Engineer: The target is a PilZ domain-containing protein from Acidobacteriota, possibly just one domain of it: MDRRKEYRLDIELSVRIWGVDRNARPFAELVRATSVSDSGAVLLDVHSKLHAGEVLDVQHEARKAQFRVVWTRPGEMGIQALPREAPIFAVGMPKTFEMAGTG

The starting design is an 80-residue minibinder: SEEEEVEELLEEAKELIEEIKEVAKEEGLNLEEEIKTMIEMMEADLEYYKSNDPDYERQIKSLKKLIKALKKYLKEVESQ

Folding the sequences together gives this model.
Amino acid sequence: MDRRKEYRLDIELSVRIWGVDRNARPFAELVRATSVSDSGAVLLDVHSKLHAGEVLDVQHEARKAQFRVVWTRPGEMGIQALPREAPIFAVGMPKTFEMAGTG
Amino acid sequence: SEEEEVEELLEEAKELIEEIKEVAKEEGLNLEEEIKTMIEMMEADLEYYKSNDPDYERQIKSLKKLIKALKKYLKEVESQ
Repeated sequence: MDRRKEYRLDIELSVRIWGVDRNARPFAELVRATSVSDSGAVLLDVHSKLHAGEVLDVQHEARKAQFRVVWTRPGEMGIQALPREAPIFAVGMPKTFEMAGTG
Repeated sequence: SEEEEVEELLEEAKELIEEIKEVAKEEGLNLEEEIKTMIEMMEADLEYYKSNDPDYERQIKSLKKLIKALKKYLKEVESQ
């Protein structure tokens, strides 16, 4: 469903992730996310052992959303927001936060 | 032992609580509201796992325990 073109930024953001791992143990980590878009990201060096199909919560600043793991490989984990989650990475956001009426 | 397993679970929830505290402090967020939000998100995670595959039964059990621990912690904080 997300085959439309999205902006993907080659930047690194700090995000916090939470959930339960493959051994049914809770985890909370601070990791870096890259290749971010409105609906996805690549997480770097996640120590928790997640598998494709599993769910985690991701927070960037004050924004939180549910994601699922779509693929893993050494040092990298691809995640995609669950349907109807609001974007948390603000990619493609207009500059309305700059108070356009003032400058 | 059973007592050790209970203590390990409480210790794991305590570590998660400390991470929530750190996030709230760093982002200038209210701790009690962050805990409430995390409970809601974990309840949504629980429903996702229940709906999608019996292979997640272990994660379901762990999430139920974490949710209970967070709710207990929230009640203790609110009663102060």

Where do they meet?

Analyst: Mostly on the target's strands. Every structure and binding outcome here is predicted, and none is measured.

Binder helix 1 lays L16 and V23 against target W18, while E19 and E26 pair with target R16. Helix 2 runs across target K64, D57, Q66 and V55. Helix 3 covers target V20, A24 and P26.

Engineer: Take that design as the baseline. After the binder edit E8W, how well does it bind?

Analyst: Far less well, the prediction says. E8, in helix 1, has no steady contact with the target, yet the tryptophan variant has no reliable bound position. The contacts don't explain why.

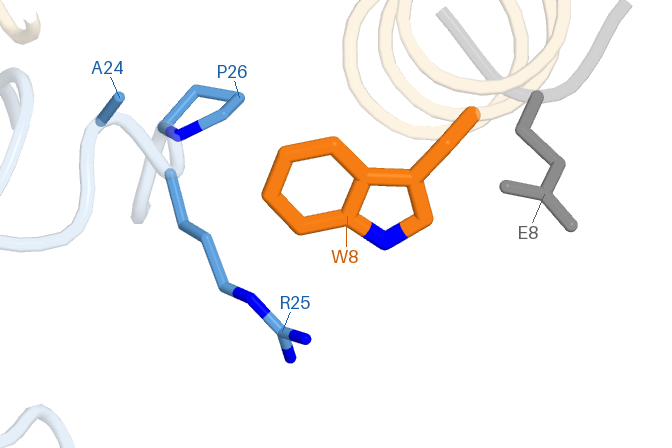
E8W near target A24, R25 and P26, with the old side chain gray, the new one orange and target residues blue. These views use one predicted model apiece and draw its polar contacts as dashes; the description keeps to bonds found in a majority of the models.

Engineer: Is A44G/Q59K expected to increase affinity?

Analyst: No, a decrease is expected. A44 in helix 2 only grazes target Q66, while binder Q59 in helix 3 rests on target V20 and hydrogen-bonds to target E54. The variant's placement is uncertain. Glycine may loosen the helix, or lysine may fit poorly where glutamine sat.

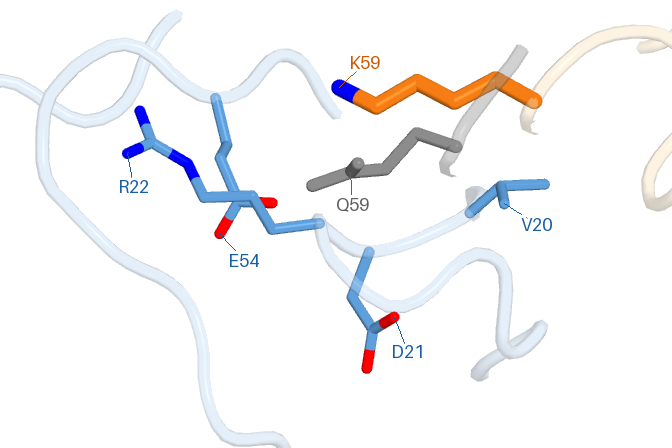
Binder Q59K with target V20, D21, R22 and E54.

Engineer: Tell me whether the E34A variant gains or loses affinity.

Analyst: It is predicted to lose affinity. E34, in helix 2, forms a salt bridge with target K64. Alanine has neither the charge nor the reach for that, which plausibly explains why no convincing complex emerges.

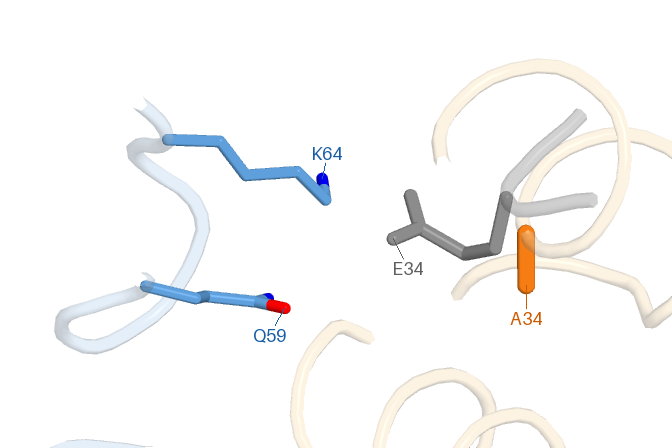
E34A overlaid on the baseline pose, with target Q59 and K64.

Engineer: Is D45Y harmful or helpful to the complex?

Analyst: Very harmful, as modelled. D45 in helix 2 touches target V55 and hydrogen-bonds to target Q66, though it lies near the like charge of target D57. Tyrosine removes that charge, but leaves the binder without a dependable position. The ring may be too bulky here.

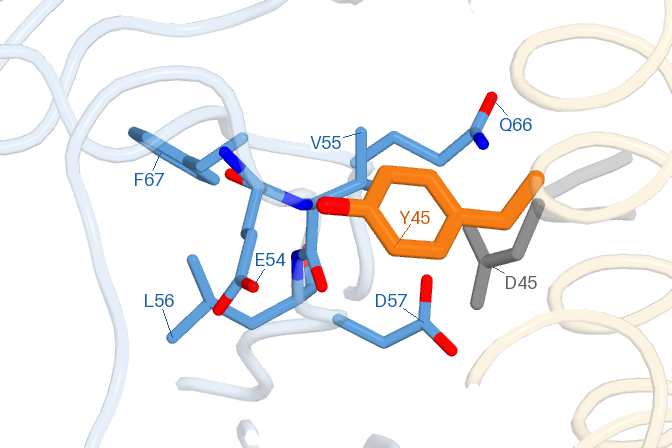
D45Y overlaid on the baseline pose, with target V55, D57 and Q66.

Engineer: After E12A/E34Q, how well does the binder bind?

Analyst: It is expected to bind far less well. E12 in helix 1 just brushes target P26, and glutamine at binder position 34 cannot keep the salt bridge to target K64. No clear binding mode remains. That agrees with E34A, though E12A may share the blame.

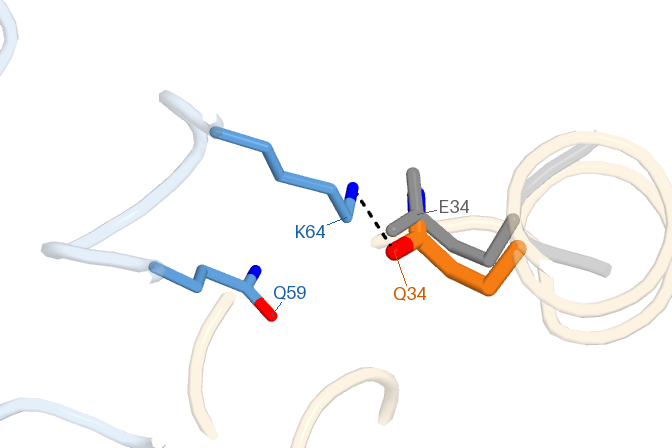
E34Q with target Q59 and K64.

Engineer: Is Y48E expected to increase affinity?

Analyst: Yes, a large increase is expected, and this variant becomes the baseline. Y48 in helix 2 lies against target V55 and L82. Glutamate keeps both contacts and adds a salt bridge with target R68, the likely source of the gain. Elsewhere, the backbone of binder A44 now hydrogen-bonds to target Q66, and binder R58 meets target N23 and bonds to its backbone.

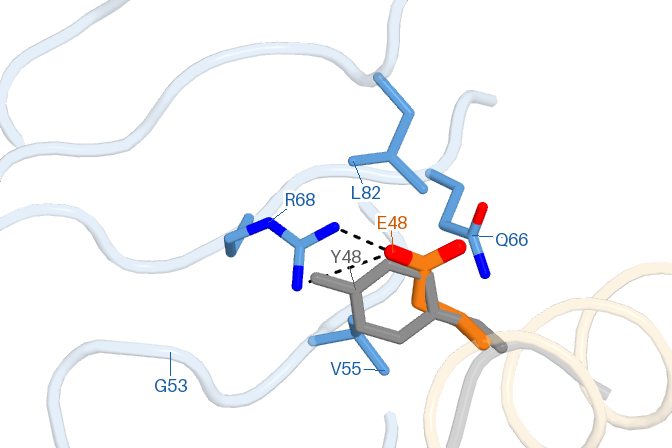
Y48E with target V55, Q66, R68 and L82.

Engineer: Does the E8D/M41L variant gain or lose affinity?

Analyst: It loses a great deal of predicted affinity. Binder E8 has no regular partner, but M41 in helix 2 stretches over target D57, K64 and A65. The variant cannot be placed reliably. Branched leucine may not follow that surface as flexible methionine does, though the edits aren't separated.

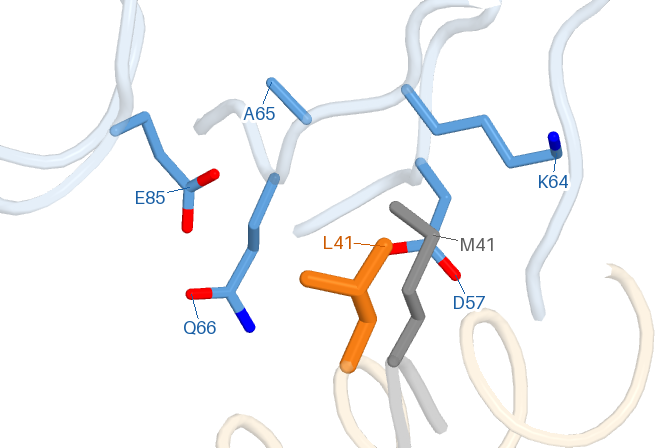
M41L overlaid on the baseline pose, with target D57, K64 and A65.

Engineer: Is V23I harmful or helpful?

Analyst: Strongly harmful in the prediction. V23 in helix 1 nestles against target R16 and W18. Isoleucine is only one carbon larger, yet the complex is no longer well defined, suggesting very little spare room.

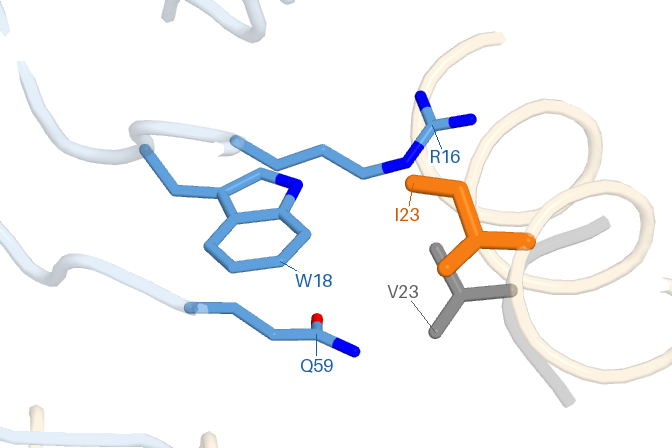
V23I overlaid on the baseline pose, with target R16, W18 and Q59.

Engineer: How well does the binder bind after M41F/N52D?

Analyst: Far less well, as computed. Binder M41 lies across target D57, K64 and A65, while N52, in a binder loop, skims target R68. The variant finds no trustworthy pose. An acid near arginine looks reasonable, so the rigid phenylalanine is the likelier problem, but that is an inference.

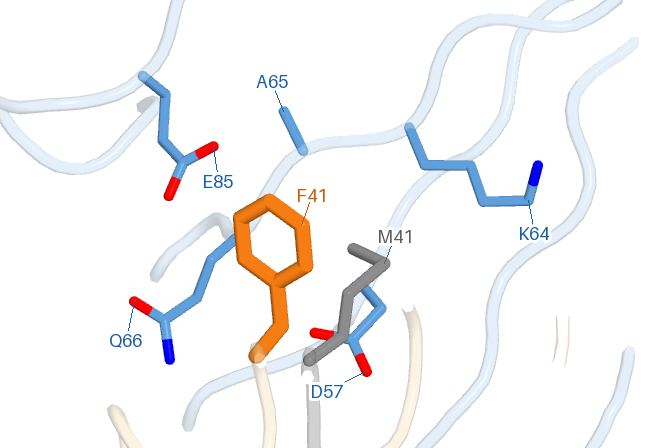
M41F overlaid on the baseline pose, with target D57, K64 and A65.

Engineer: Should we expect D45V/N52W to increase affinity?

Analyst: No, a large decrease is expected. Valine keeps the contact with target V55 and removes the like charge near target D57, but gives up the hydrogen bond to target Q66. Tryptophan leans on target R68, which asparagine hardly reached. Together with D45Y, this hints that the hydrogen bond outweighs the repulsion, although N52W could also contribute.

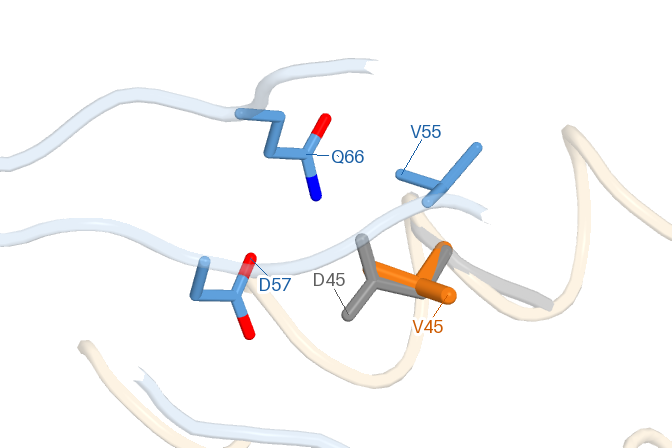
D45V with target V55, D57 and Q66.

Engineer: Tell me whether the L16Y variant gains or loses affinity.

Analyst: Its predicted affinity falls sharply. L16 in helix 1 sits against target W18. With tyrosine the binder docks differently, and the new side chain meets target E29 and H47 and hydrogen-bonds to the backbone of target L30. The larger, more polar residue probably doesn't fit beside the tryptophan. New contacts alone are no sign of improvement.

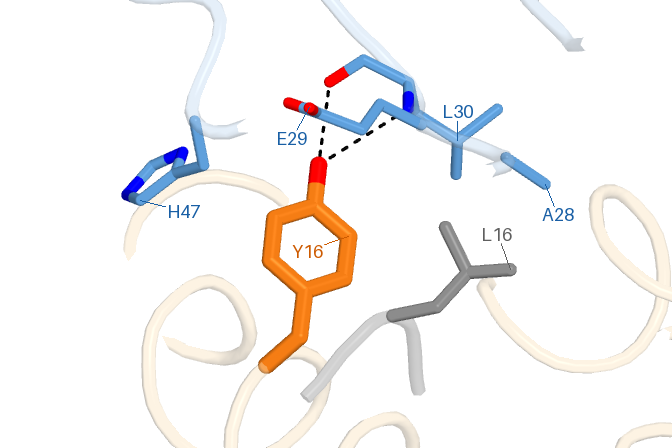
L16Y with target A28, E29, L30 and H47, the baseline overlaid on the variant's pose.

Engineer: Is M41I/N52A harmful or helpful to the complex?

Analyst: It is predicted to be very harmful. The edits replace the methionine over target D57, K64 and A65 and the asparagine at the edge of target R68, and the docking becomes uncertain. Leucine, phenylalanine and isoleucine at binder position 41 all accompany large losses. That points to methionine's slender shape, though each comes with a second edit.

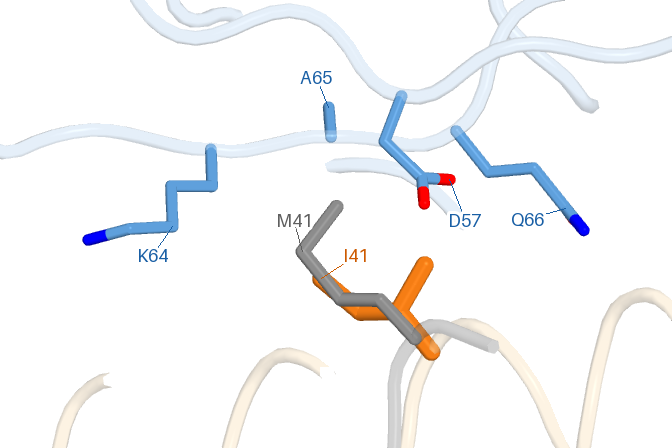
M41I overlaid on the baseline pose, with target D57, K64 and A65.

Engineer: After E27Q/S62K, how well does it bind?

Analyst: About as well as before, by prediction, so the baseline stays. Binder residue 27, in helix 1, trades contact with target E61 for a hydrogen bond to target Q59. In helix 3, lysine loses serine's hydrogen bond to the backbone of target A24, but still touches that residue and reaches target V20. The changes may be minor or may cancel.

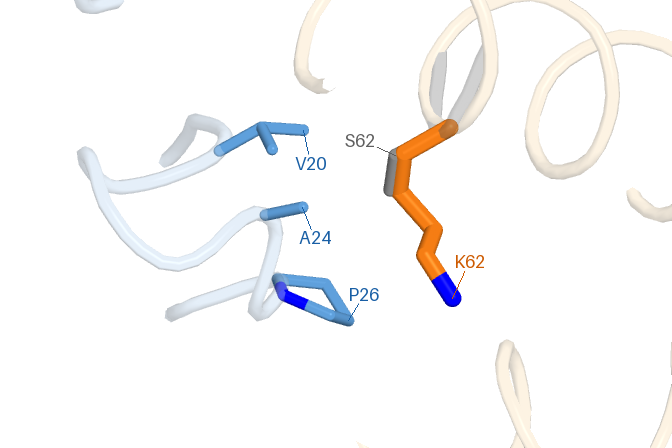
S62K with target V20, A24 and P26.

Engineer: Is E27D/E34R expected to increase affinity?

Analyst: No, a decrease is expected. Both new side chains hydrogen-bond to target Q59, and binder residue 27 leaves target E61. Arginine replaces the salt bridge to target K64 with a nearby like charge. Given E34A, the lost pairing is the more plausible cause.

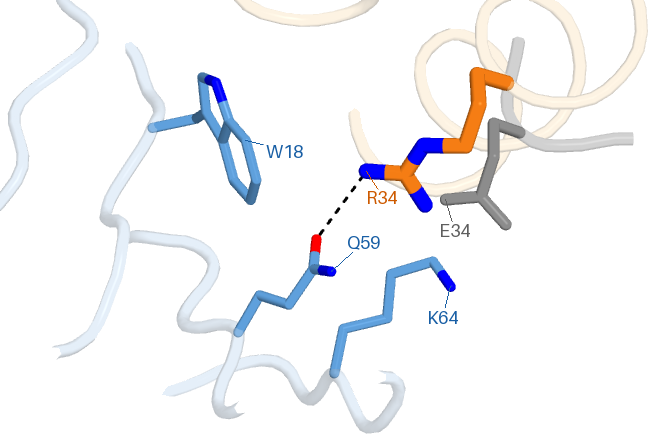
E34R with target W18, Q59 and K64.

Engineer: Does A44G alone gain or lose affinity?

Analyst: Neither. Predicted affinity is essentially unchanged, and the edit isn't kept. Binder residue 44 bonds to target Q66 through its backbone, which glycine does too. This casts suspicion on Q59K in the earlier pair, although the baseline differs.

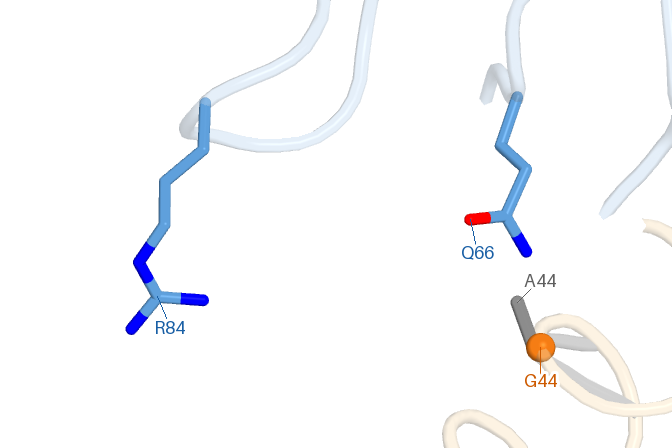
A44G with target Q66 and R84.

Engineer: Is A44F/Y56K harmful or helpful?

Analyst: Severely harmful, as modelled. Binder A44 sits close to target Q66, and Y56, in a binder loop, rests on target E54 and hydrogen-bonds to the backbone of target G53. The variant has no credible bound arrangement. Phenylalanine may crowd the interface, lysine may fail to replace the ring's packing, or both.

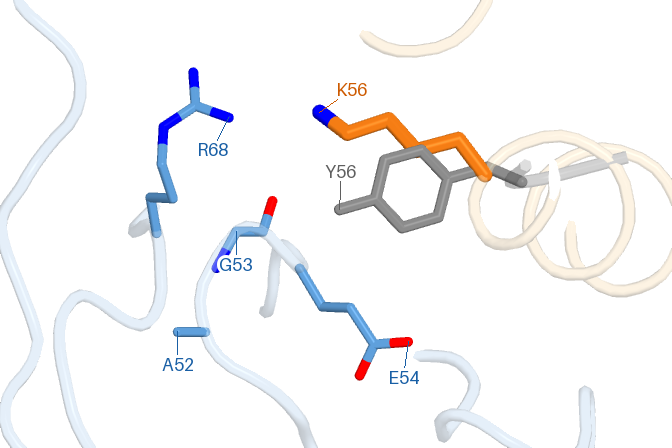
Y56K overlaid on the baseline pose, with target A52, G53, E54 and R68.

Engineer: How well does the binder bind after E19A/S62A?

Analyst: It is predicted to bind better, and both edits join the baseline. E19 in helix 1 pairs with target R16 and touches target A28, whereas alanine lies against target W18. Binder A62 gives up the hydrogen bond to target A24 and packs against target V20 and A24.

Target R16 now pairs with binder E22, losing its bridge to binder E26. Binder V23 also reaches target Q59, while binder R58 stops packing against target N23. Small, helix-friendly alanines may let the nonpolar surfaces settle together while the arginine keeps a partner, but neither edit can be credited alone.

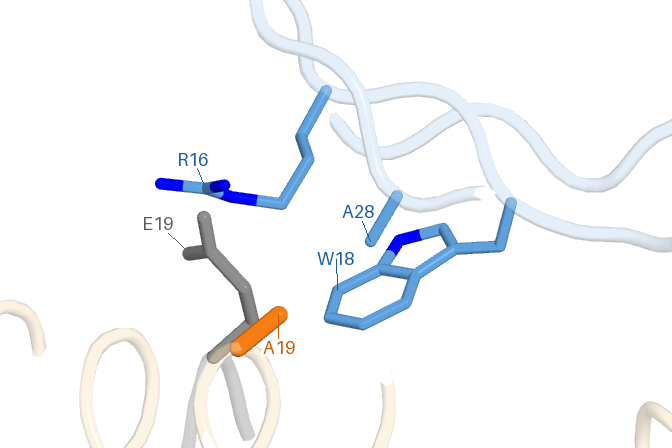
E19A with target R16, W18 and A28.

Engineer: On this baseline, is V23I expected to increase affinity?

Analyst: No, a large decrease is again expected. Valine touches target R16, W18 and Q59, and isoleucine keeps only the arginine. Binder A19 and I20 also lose target W18, although binder M41 picks it up. The extra bulk seems to push helix 1 off the tryptophan.

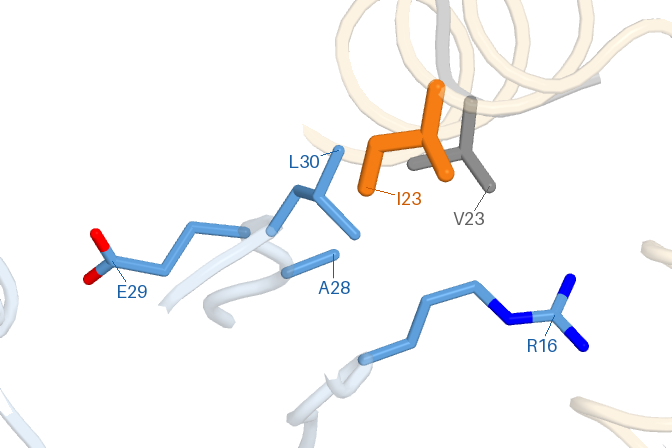
V23I with target R16, A28, E29 and L30, the baseline overlaid on the variant's pose.

Engineer: Which design is best overall?

Analyst: The one carrying E19A/Y48E/S62A, predicted to bind far better than the start and with a confidently modelled interface: SEEEEVEELLEEAKELIEAIKEVAKEEGLNLEEEIKTMIEMMEADLEEYKSNDPDYERQIKALKKLIKALKKYLKEVESQ

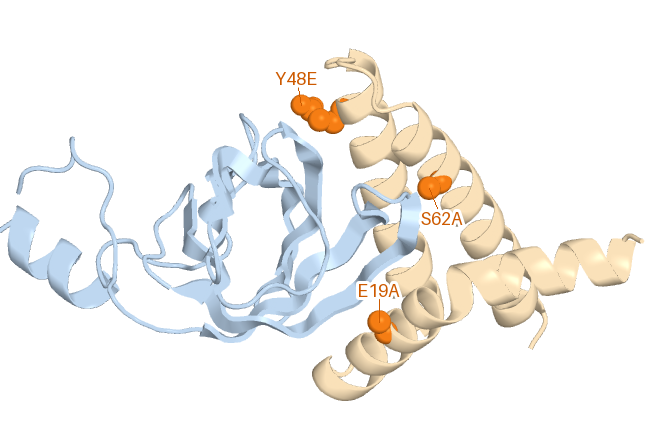
The final complex, with the target pale blue, the binder pale orange and the side chains of E19A, Y48E and S62A as orange spheres.

Engineer: What does this target want from a binder?

Analyst: The predictions favor a close nonpolar fit around target W18, supplied by binder L16, A19, I20, V23 and M38. They also favor acids facing the target's basic residues: binder E22 for target R16, binder E34 for target K64, and binder E48 for target R68. That last pairing accompanies the clearest gain from a single edit.

Along helix 2, they support keeping flexible M41, D45 with its hydrogen bond to target Q66, and Y49 with its bond to the backbone of target V55. In helix 3, binder Q59 bonds to target E54, while nonpolar A62, L63 and L66 cover target V20, A24 and P26. Some of these positions are never edited, so their case rests on contacts alone.

The predictions argue against added bulk at binder positions 16, 23 and 45, against removing or reversing the charge at 34, and probably against branched or aromatic residues at 41. Even a position with no steady contact, such as binder E8, cannot be assumed free to change.